Scientist: The target is a DksA C4-type domain-containing protein from Streptomyces: MSDLSRSERIRLNEGLRDWLAYQLRQTERTLDELKREEEEDRRRREVARIEMSWKLQPARVEGAQPMLHRGNCGLYRTQLGYLDKEHVVIALEEFPELVMCEVCAPWGSLGIPRPPGQPGE

The starting antibody Fv, numbered sequentially along each chain (H: for heavy, L: for light), is: VH: EVQLVESGGGLVQPGGSLRLSCAASGFTIYDYMMHWVRQAPGKGLEWVASIDLEEDDTYYADSVKGRFTISADTSKNTAYLQMNSLRAEDTAVYYCARDFNDEGYTDSIAFEYWGQGTLVTVSS VL: DIQMTQSPSSLSASVGDRVTITCRASQDIIKDLAWYQQKPGKAPKLLIYSTSRLQSGVPSRFSGSRSGTDFTLTISSLQPEDFATYYCQQVNILTGRFTFGQGTKVEIK

Folding the sequences together gives this model.
Amino acid sequence: MSDLSRSERIRLNEGLRDWLAYQLRQTERTLDELKREEEEDRRRREVARIEMSWKLQPARVEGAQPMLHRGNCGLYRTQLGYLDKEHVVIALEEFPELVMCEVCAPWGSLGIPRPPGQPGE
Amino acid sequence: EVQLVESGGGLVQPGGSLRLSCAASGFTIYDYMMHWVRQAPGKGLEWVASIDLEEDDTYYADSVKGRFTISADTSKNTAYLQMNSLRAEDTAVYYCARDFNDEGYTDSIAFEYWGQGTLVTVSS
Amino acid sequence: DIQMTQSPSSLSASVGDRVTITCRASQDIIKDLAWYQQKPGKAPKLLIYSTSRLQSGVPSRFSGSRSGTDFTLTISSLQPEDFATYYCQQVNILTGRFTFGQGTKVEIK
């Protein structure tokens, strides 16, 4: 039992190496699949988060007013982050100059009436 | 590797002009807001200007509005600050900075990467 | 515009001390606040974003919190490498304008 020749030990270790290589390949395939699934879930959560959010377009010129959009509005891509409903309510209460995008109609998703007459853009 | 390298600083007389450059590597400036922040010797940080290339929007501190112009050239991946009608109080180290991550979905409005700065001295 | 009043302007503390720095906004800010560390001769470094979230690589002894218009940076156990000046920063998302606090210099006794 303990008197294996050098050649026998070589063959046994070559077989062990082949088995370990197979297990490594299977583990790598599993890791790749799990990482792919994790990235898909992350992307899906982010899209869902944006769909449940709002964004503010700052007033950049004299006489312009800041504008509220839905998070997924294609007319303004945010660089200043997204707001949840709580923050939108604060913004509407504290900043009466805030106007709403007529295209994405954020009042609909907020569950509030369309704001009364807005200045022309 | 994200890197921002400012250049164009130097000594200039009051009323003069200077153009700063911020060469970016490791990311595409079109996808981010780019910022200029200055620091007078021994003083705190003061935001100067920002540009959002995707929306074609520019923003300025009141102290520089009408005198400074932020711009960018996406083909060179470089942001610029044109400084006109310079005053002694414009003397500072000028930093270029990039906002937090480019996913377009960040909750945070923060300056994640900074250059090492370029010194502008306005002196008669 | 929104003013950020940072306090104290400077402090001296010993290694191991709990250090607290406060920024107060002159009016309610809709978005959250960031904190930066700046060592002499270096560019600022982002520590905390979104009021309380640690930037990658920042030690857990740093923490941030908010109560109304008061924002707080806490260092639970000051280390020798924490000698620096600290700044808060906000953006007015209605105007796109950014404001820093005046800074707090932390000196080691």

All structures and binding effects here are computed, and would take experiments to confirm.

What does the first trial, L:D28E/L:K31Y, do?

Colleague: It comes out behind in the prediction, so the starting design remains the baseline. Originally, L:Asp28 sits near the like-charged target Glu94, while L:Lys31 hydrogen-bonds to the backbone of target Tyr82 and rests against Leu83. The variant has no reliable modelled pose, so contacts cannot show which substitution is responsible.

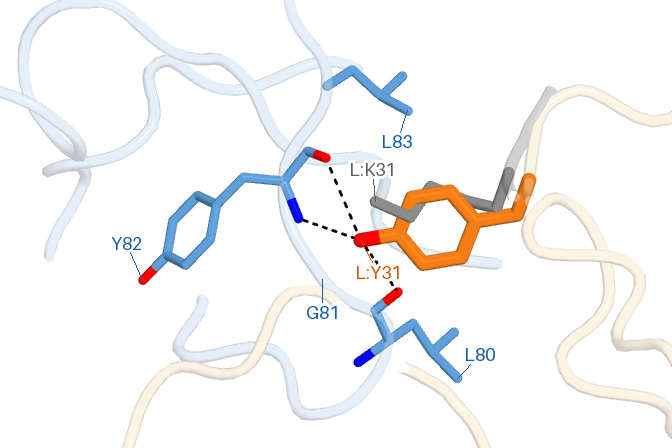
L:K31Y is shown near target Tyr82 and Leu83, with the old side chain gray, the new one orange and target residues blue. Each close-up shows one of several predicted models, with close polar atoms joined by dashes; the text goes by what most predictions agree on, which may be fewer bonds.

Scientist: What about H:D57E/H:G104D?

Colleague: Predicted affinity is lower. H:Asp57 makes a salt bridge with target Arg60, and H:Gly104 has no stable contact. A longer acid might disturb the bridge, or losing glycine might strain CDR-H3, but the new complex is too uncertain to tell.

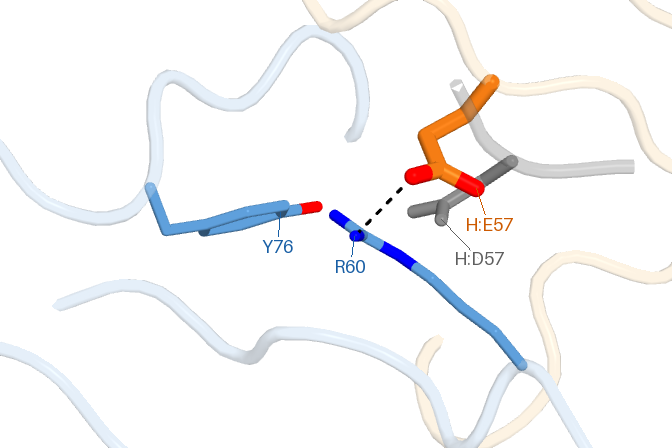
H:D57E is shown with target Arg60 and Tyr76.

Scientist: And H:E55L/H:D57W, in CDR-H2?

Colleague: That pair comes out behind in the prediction. H:Glu55 lies against target Tyr76 and Arg77 and hydrogen-bonds to the latter's backbone, while H:Asp57 pairs with target Arg60. Two hydrophobic replacements plausibly suit this basic patch poorly, though there is no dependable pose to check.

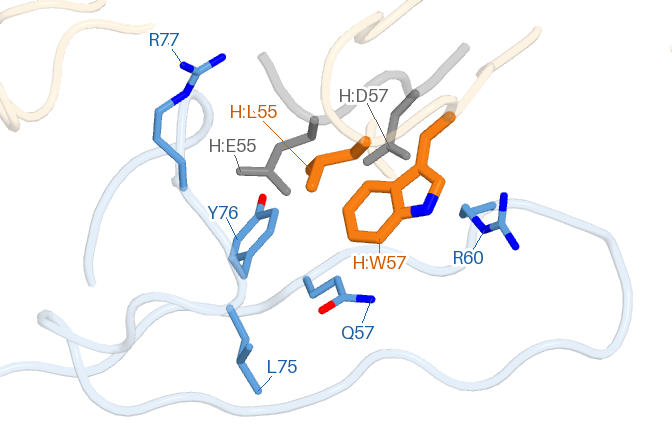
H:E55L/H:D57W appears beside target Arg60, Tyr76 and Arg77.

Scientist: How does L:I93L/L:L94F fare in CDR-L3?

Colleague: Predicted affinity is far higher, and this becomes the baseline. L:Phe94 keeps leucine's contacts with target Leu56, Pro66 and Phe95 and its backbone hydrogen bond with Ala59, and also reaches Ala91, Glu94 and Leu98. L:Leu93 retains target Leu56 and Leu80 but leaves Leu83. The ring may fill this largely hydrophobic surface better, although the gain belongs to the pair.

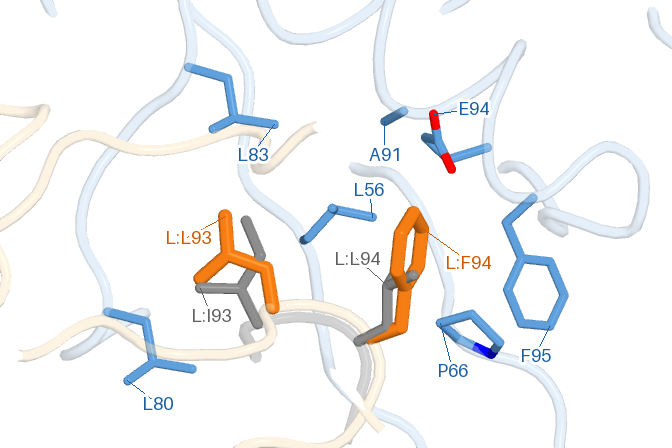
L:I93L/L:L94F is drawn among target Leu56, Pro66, Leu80 and Phe95.

Scientist: What happens with L:I30L/L:K31S?

Colleague: Predicted affinity is about the same, so the baseline stays. L:Leu30 adds target Ile90 to its packing against His87 and Ala91, but loses a backbone hydrogen bond to His87. L:Ser31 gives up lysine's contacts with target Tyr82 and Leu83. Either these are dispensable, or new heavy-chain contacts with target Thr78 compensate.

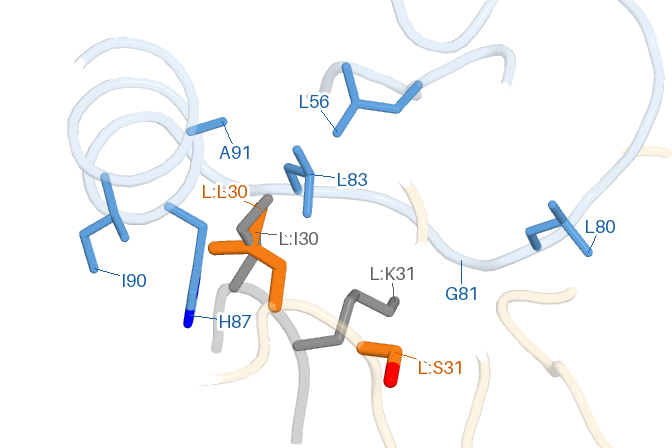
L:I30L/L:K31S is shown near target Leu83, His87, Ile90 and Ala91.

Scientist: And H:D107N/L:I30L?

Colleague: It comes out behind in the prediction. H:Asn107, like the aspartate, only grazes target Tyr82. This time L:Leu30 holds no stable contact, and neighbouring L:Lys31 loses target Tyr82 and Leu83. A loosened CDR-L1 may be the cost, though the same leucine packed well in the previous trial.

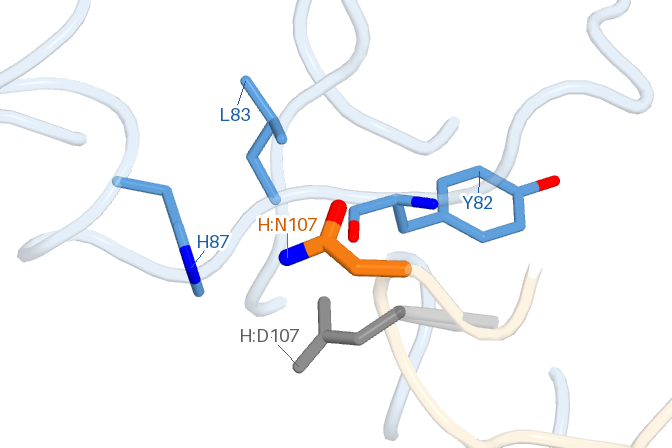
H:D107N appears with target Tyr82, Leu83 and His87.

Scientist: What does H:E54R/H:D107P do?

Colleague: It comes out ahead in the prediction and is carried forward. H:Pro107 nestles against target Thr78, Gln79 and Tyr82, where aspartate made little contact. H:Arg54 trades a salt bridge with target Arg77 for a hydrogen bond from its own backbone, despite bringing like charges together. Nearby, H:Asn101 gains a hydrogen bond to target Gln79. Proline may steady CDR-H3, but its effect is not isolated.

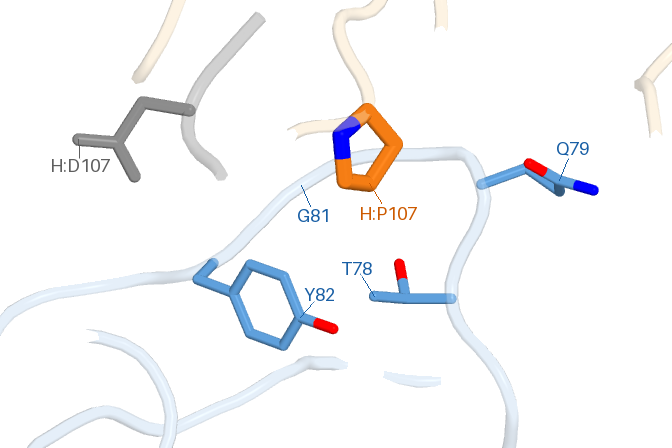
H:D107P is shown with target Thr78, Gln79 and Tyr82, the old binder laid onto the new pose.

Scientist: How about H:D31E/L:F94M?

Colleague: Predicted affinity is lower. H:Glu31 preserves the backbone hydrogen bond to target Gln79, but L:Met94 misses the ring's contacts with target Ala91 and Glu94. H:Asn101 and H:Pro107 also lose target Gln79, so the cost could arise on either chain.

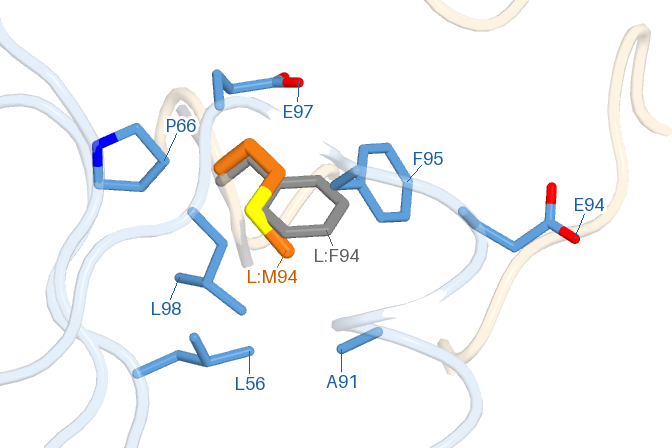
L:F94M is drawn among target Leu56, Pro66, Ala91, Glu94 and Phe95.

Scientist: What comes of H:D102P/L:G96A?

Colleague: This trial comes out behind in the prediction. H:Asp102 forms a salt bridge with target Arg42, whereas proline merely brushes Gln79. L:Ala96 settles against target Pro58, but H:Asp31, H:Asn101 and H:Pro107 lose their hold on target Gln79. Those losses probably outweigh a new hydrogen bond to it from H:Asp52.

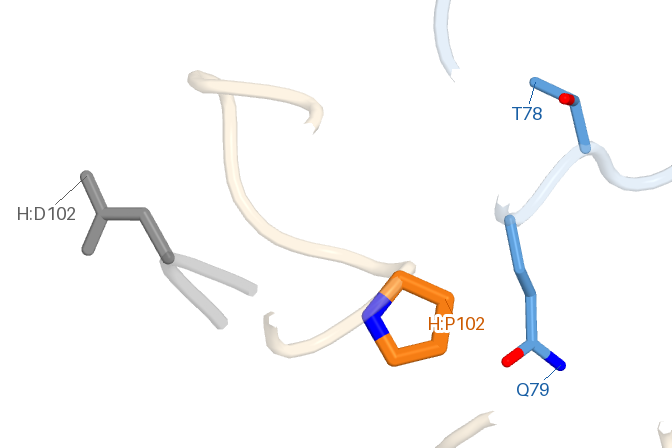
H:D102P is shown with target Thr78 and Gln79, the old binder laid onto the new pose.

Scientist: And L:I30V/L:G96Y?

Colleague: Predicted affinity is far lower. L:Val30 loses isoleucine's faint contact with target His87. L:Gly96 only skims target Pro58, while tyrosine hydrogen-bonds to the backbone of target Leu80. The binder shifts, and H:Asp31 and H:Met33 lose target Gln79, suggesting that the original pose has no room for the large ring.

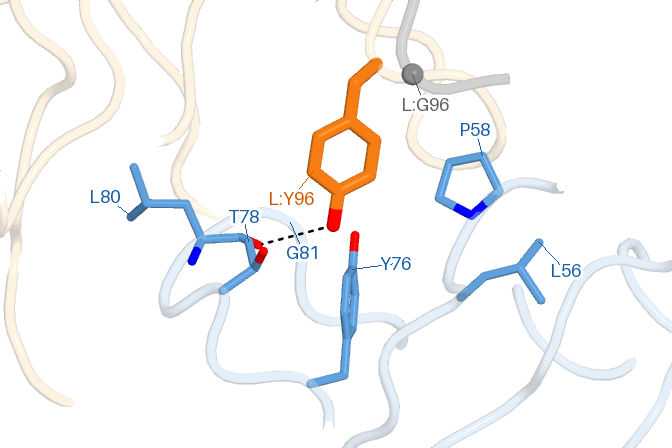
L:G96Y appears near target Leu56, Pro58 and Leu80.

Scientist: How does H:D99N/L:D28H compare?

Colleague: It comes out ahead in the prediction and becomes the baseline. H:Asp99 hardly meets target Gln79, but asparagine hydrogen-bonds to both its backbone and side chain, plausibly because an amide can donate as well as accept. L:His28 leans on target Ile90, which aspartate only grazed, and removes a negative charge near target Glu94. Either substitution could contribute.

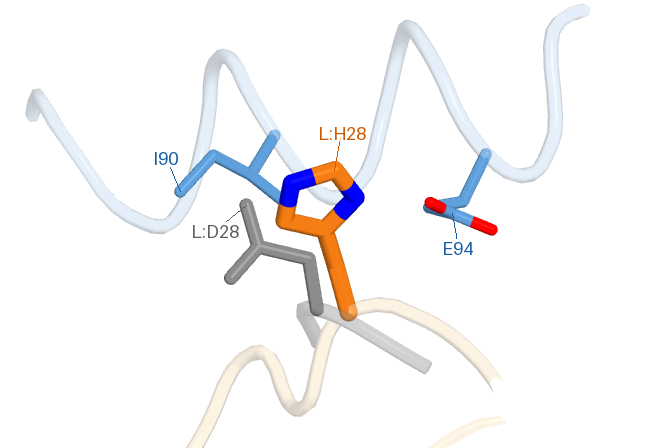
L:D28H is shown beside target Ile90 and Glu94.

Scientist: What about H:D52S/H:T58D?

Colleague: Predicted affinity is lower. H:Ser52 turns a marginal contact with target Gln79 into a hydrogen bond, and H:Asp58 loses threonine's slight touch on target Arg60. Meanwhile, H:Asn99 loses its bond to the Gln79 side chain, and H:Arg54 its bond to target Arg77. The new bond seems to come at the expense of existing ones.

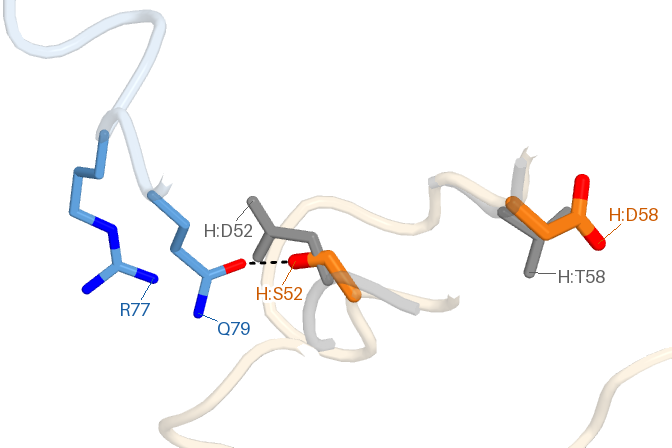
H:D52S/H:T58D is drawn with target Arg77 and Gln79.

Scientist: What follows from H:I109P/L:L93E?

Colleague: It comes out level in the prediction and is not kept. H:Pro109 covers target Leu80 as isoleucine does. L:Glu93 meets target Leu56 instead of Leu80, while L:Val91 picks up Leu80. This redistribution may explain why a charged residue is tolerated.

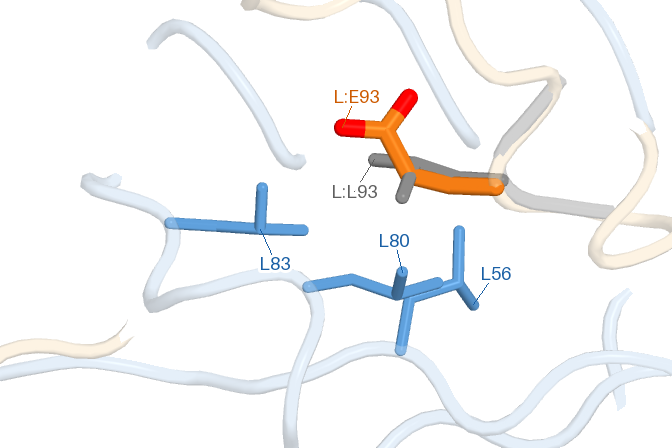
L:L93E appears with target Leu56, Leu80 and Leu83.

Scientist: And H:Y32F/H:D57H?

Colleague: Predicted affinity is essentially unchanged, and the baseline stands. H:Phe32, like tyrosine, scarcely reaches target Gln79. H:His57 still lies against target Arg60, exchanging the salt bridge for a hydrogen bond to its backbone, so a negative charge appears optional here.

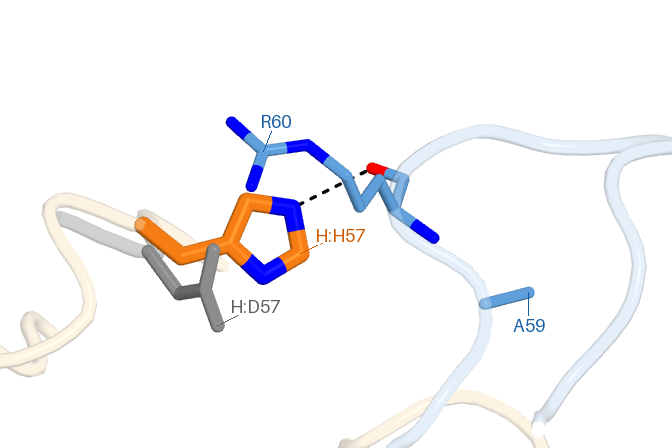
H:D57H is shown beside target Ala59 and Arg60.

Scientist: What does H:Y30R/H:N101H do?

Colleague: It roughly ties in the prediction, so neither substitution is kept. H:Arg30 loses tyrosine's glancing contact with target Arg77. H:His101 hydrogen-bonds to target Gln79 as asparagine does, suggesting that either polar side chain can serve.

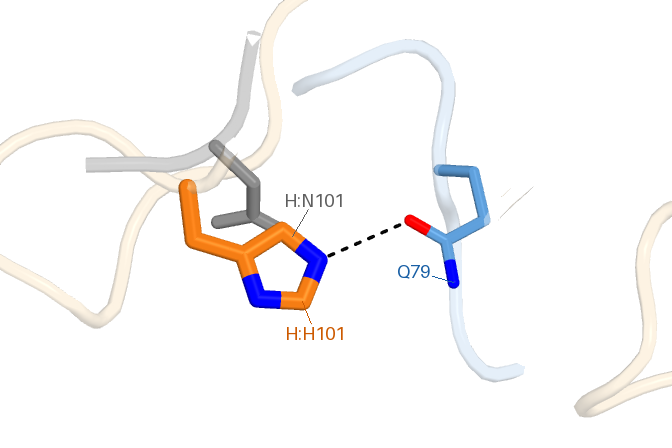
H:N101H is drawn with target Gln79.

Scientist: How does H:R54S/L:F94L fare?

Colleague: Predicted affinity is about the same, leaving the baseline in place. H:Ser54 nearly lets go of target Arg77, shedding both the contacts and the charge repulsion. L:Leu94 loses target Ala91 and Glu94 but gains Leu98, keeping Leu56, Pro66, Phe95 and the Ala59 backbone bond. The substitutions may offset each other, or phenylalanine may matter less than its extra contacts suggest.

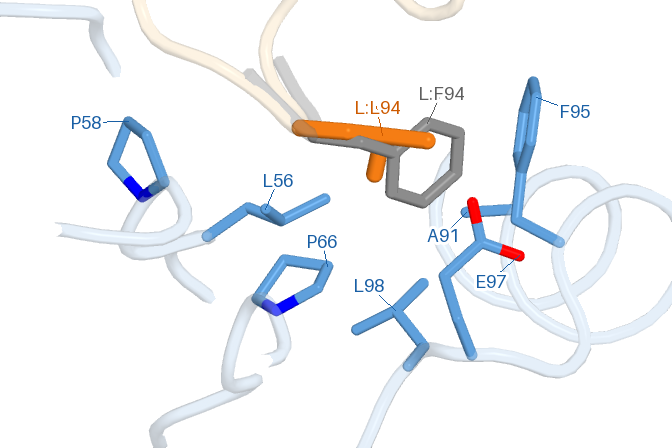
L:F94L appears among target Leu56, Pro66, Ala91, Phe95 and Leu98.

Scientist: Which design is best overall?

Colleague: The one carrying H:E54R/H:D99N/H:D107P and L:D28H/L:I93L/L:L94F. Its predicted affinity is far higher than the starting design's, and its interface is modelled with confidence. Its sequence is: VH: EVQLVESGGGLVQPGGSLRLSCAASGFTIYDYMMHWVRQAPGKGLEWVASIDLREDDTYYADSVKGRFTISADTSKNTAYLQMNSLRAEDTAVYYCARNFNDEGYTPSIAFEYWGQGTLVTVSS VL: DIQMTQSPSSLSASVGDRVTITCRASQHIIKDLAWYQQKPGKAPKLLIYSTSRLQSGVPSRFSGSRSGTDFTLTISSLQPEDFATYYCQQVNLFTGRFTFGQGTKVEIK

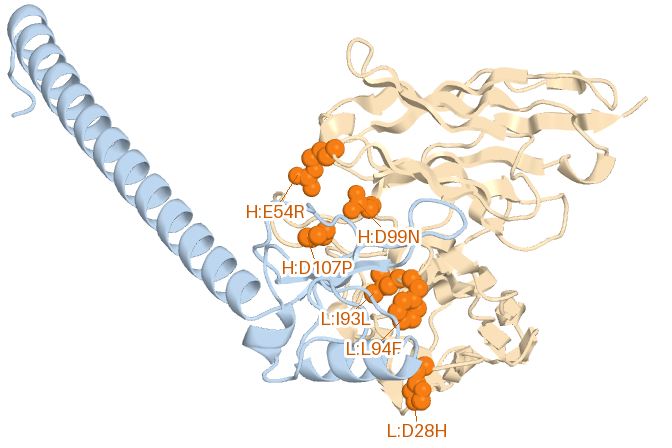
The whole final complex shows the target in pale blue and the binder in pale orange, with side chains that differ from the start as orange spheres.

Scientist: So what does this target want from a binder?

Colleague: Since substitutions came in pairs, individual preferences are inferences. The predictions favor a hydrophobic side chain, L:Phe94 or leucine, against target Leu56, Pro66 and Phe95, with its backbone bonded to Ala59. Target Leu80 is covered by H:Met33, H:Ile109 and L:Leu93, though the latter two tolerate some change.

Around target Gln79, they favor hydrogen bonds from H:Asn99, H:Asn101 or histidine, and the H:Asp31 backbone, with compact H:Pro107 alongside. Target Arg60 and Arg77 suit acidic or polar partners such as H:Glu55 and H:Asp57, and target Arg42 pairs with a CDR-H3 acid. Near target Ile90 and Glu94, L:His28 appears preferable to an acid.

The predictions argue against making H:Glu55 and H:Asp57 both hydrophobic, putting a bulky residue in place of L:Gly96, or gaining one hydrogen bond while disrupting the network around target Gln79.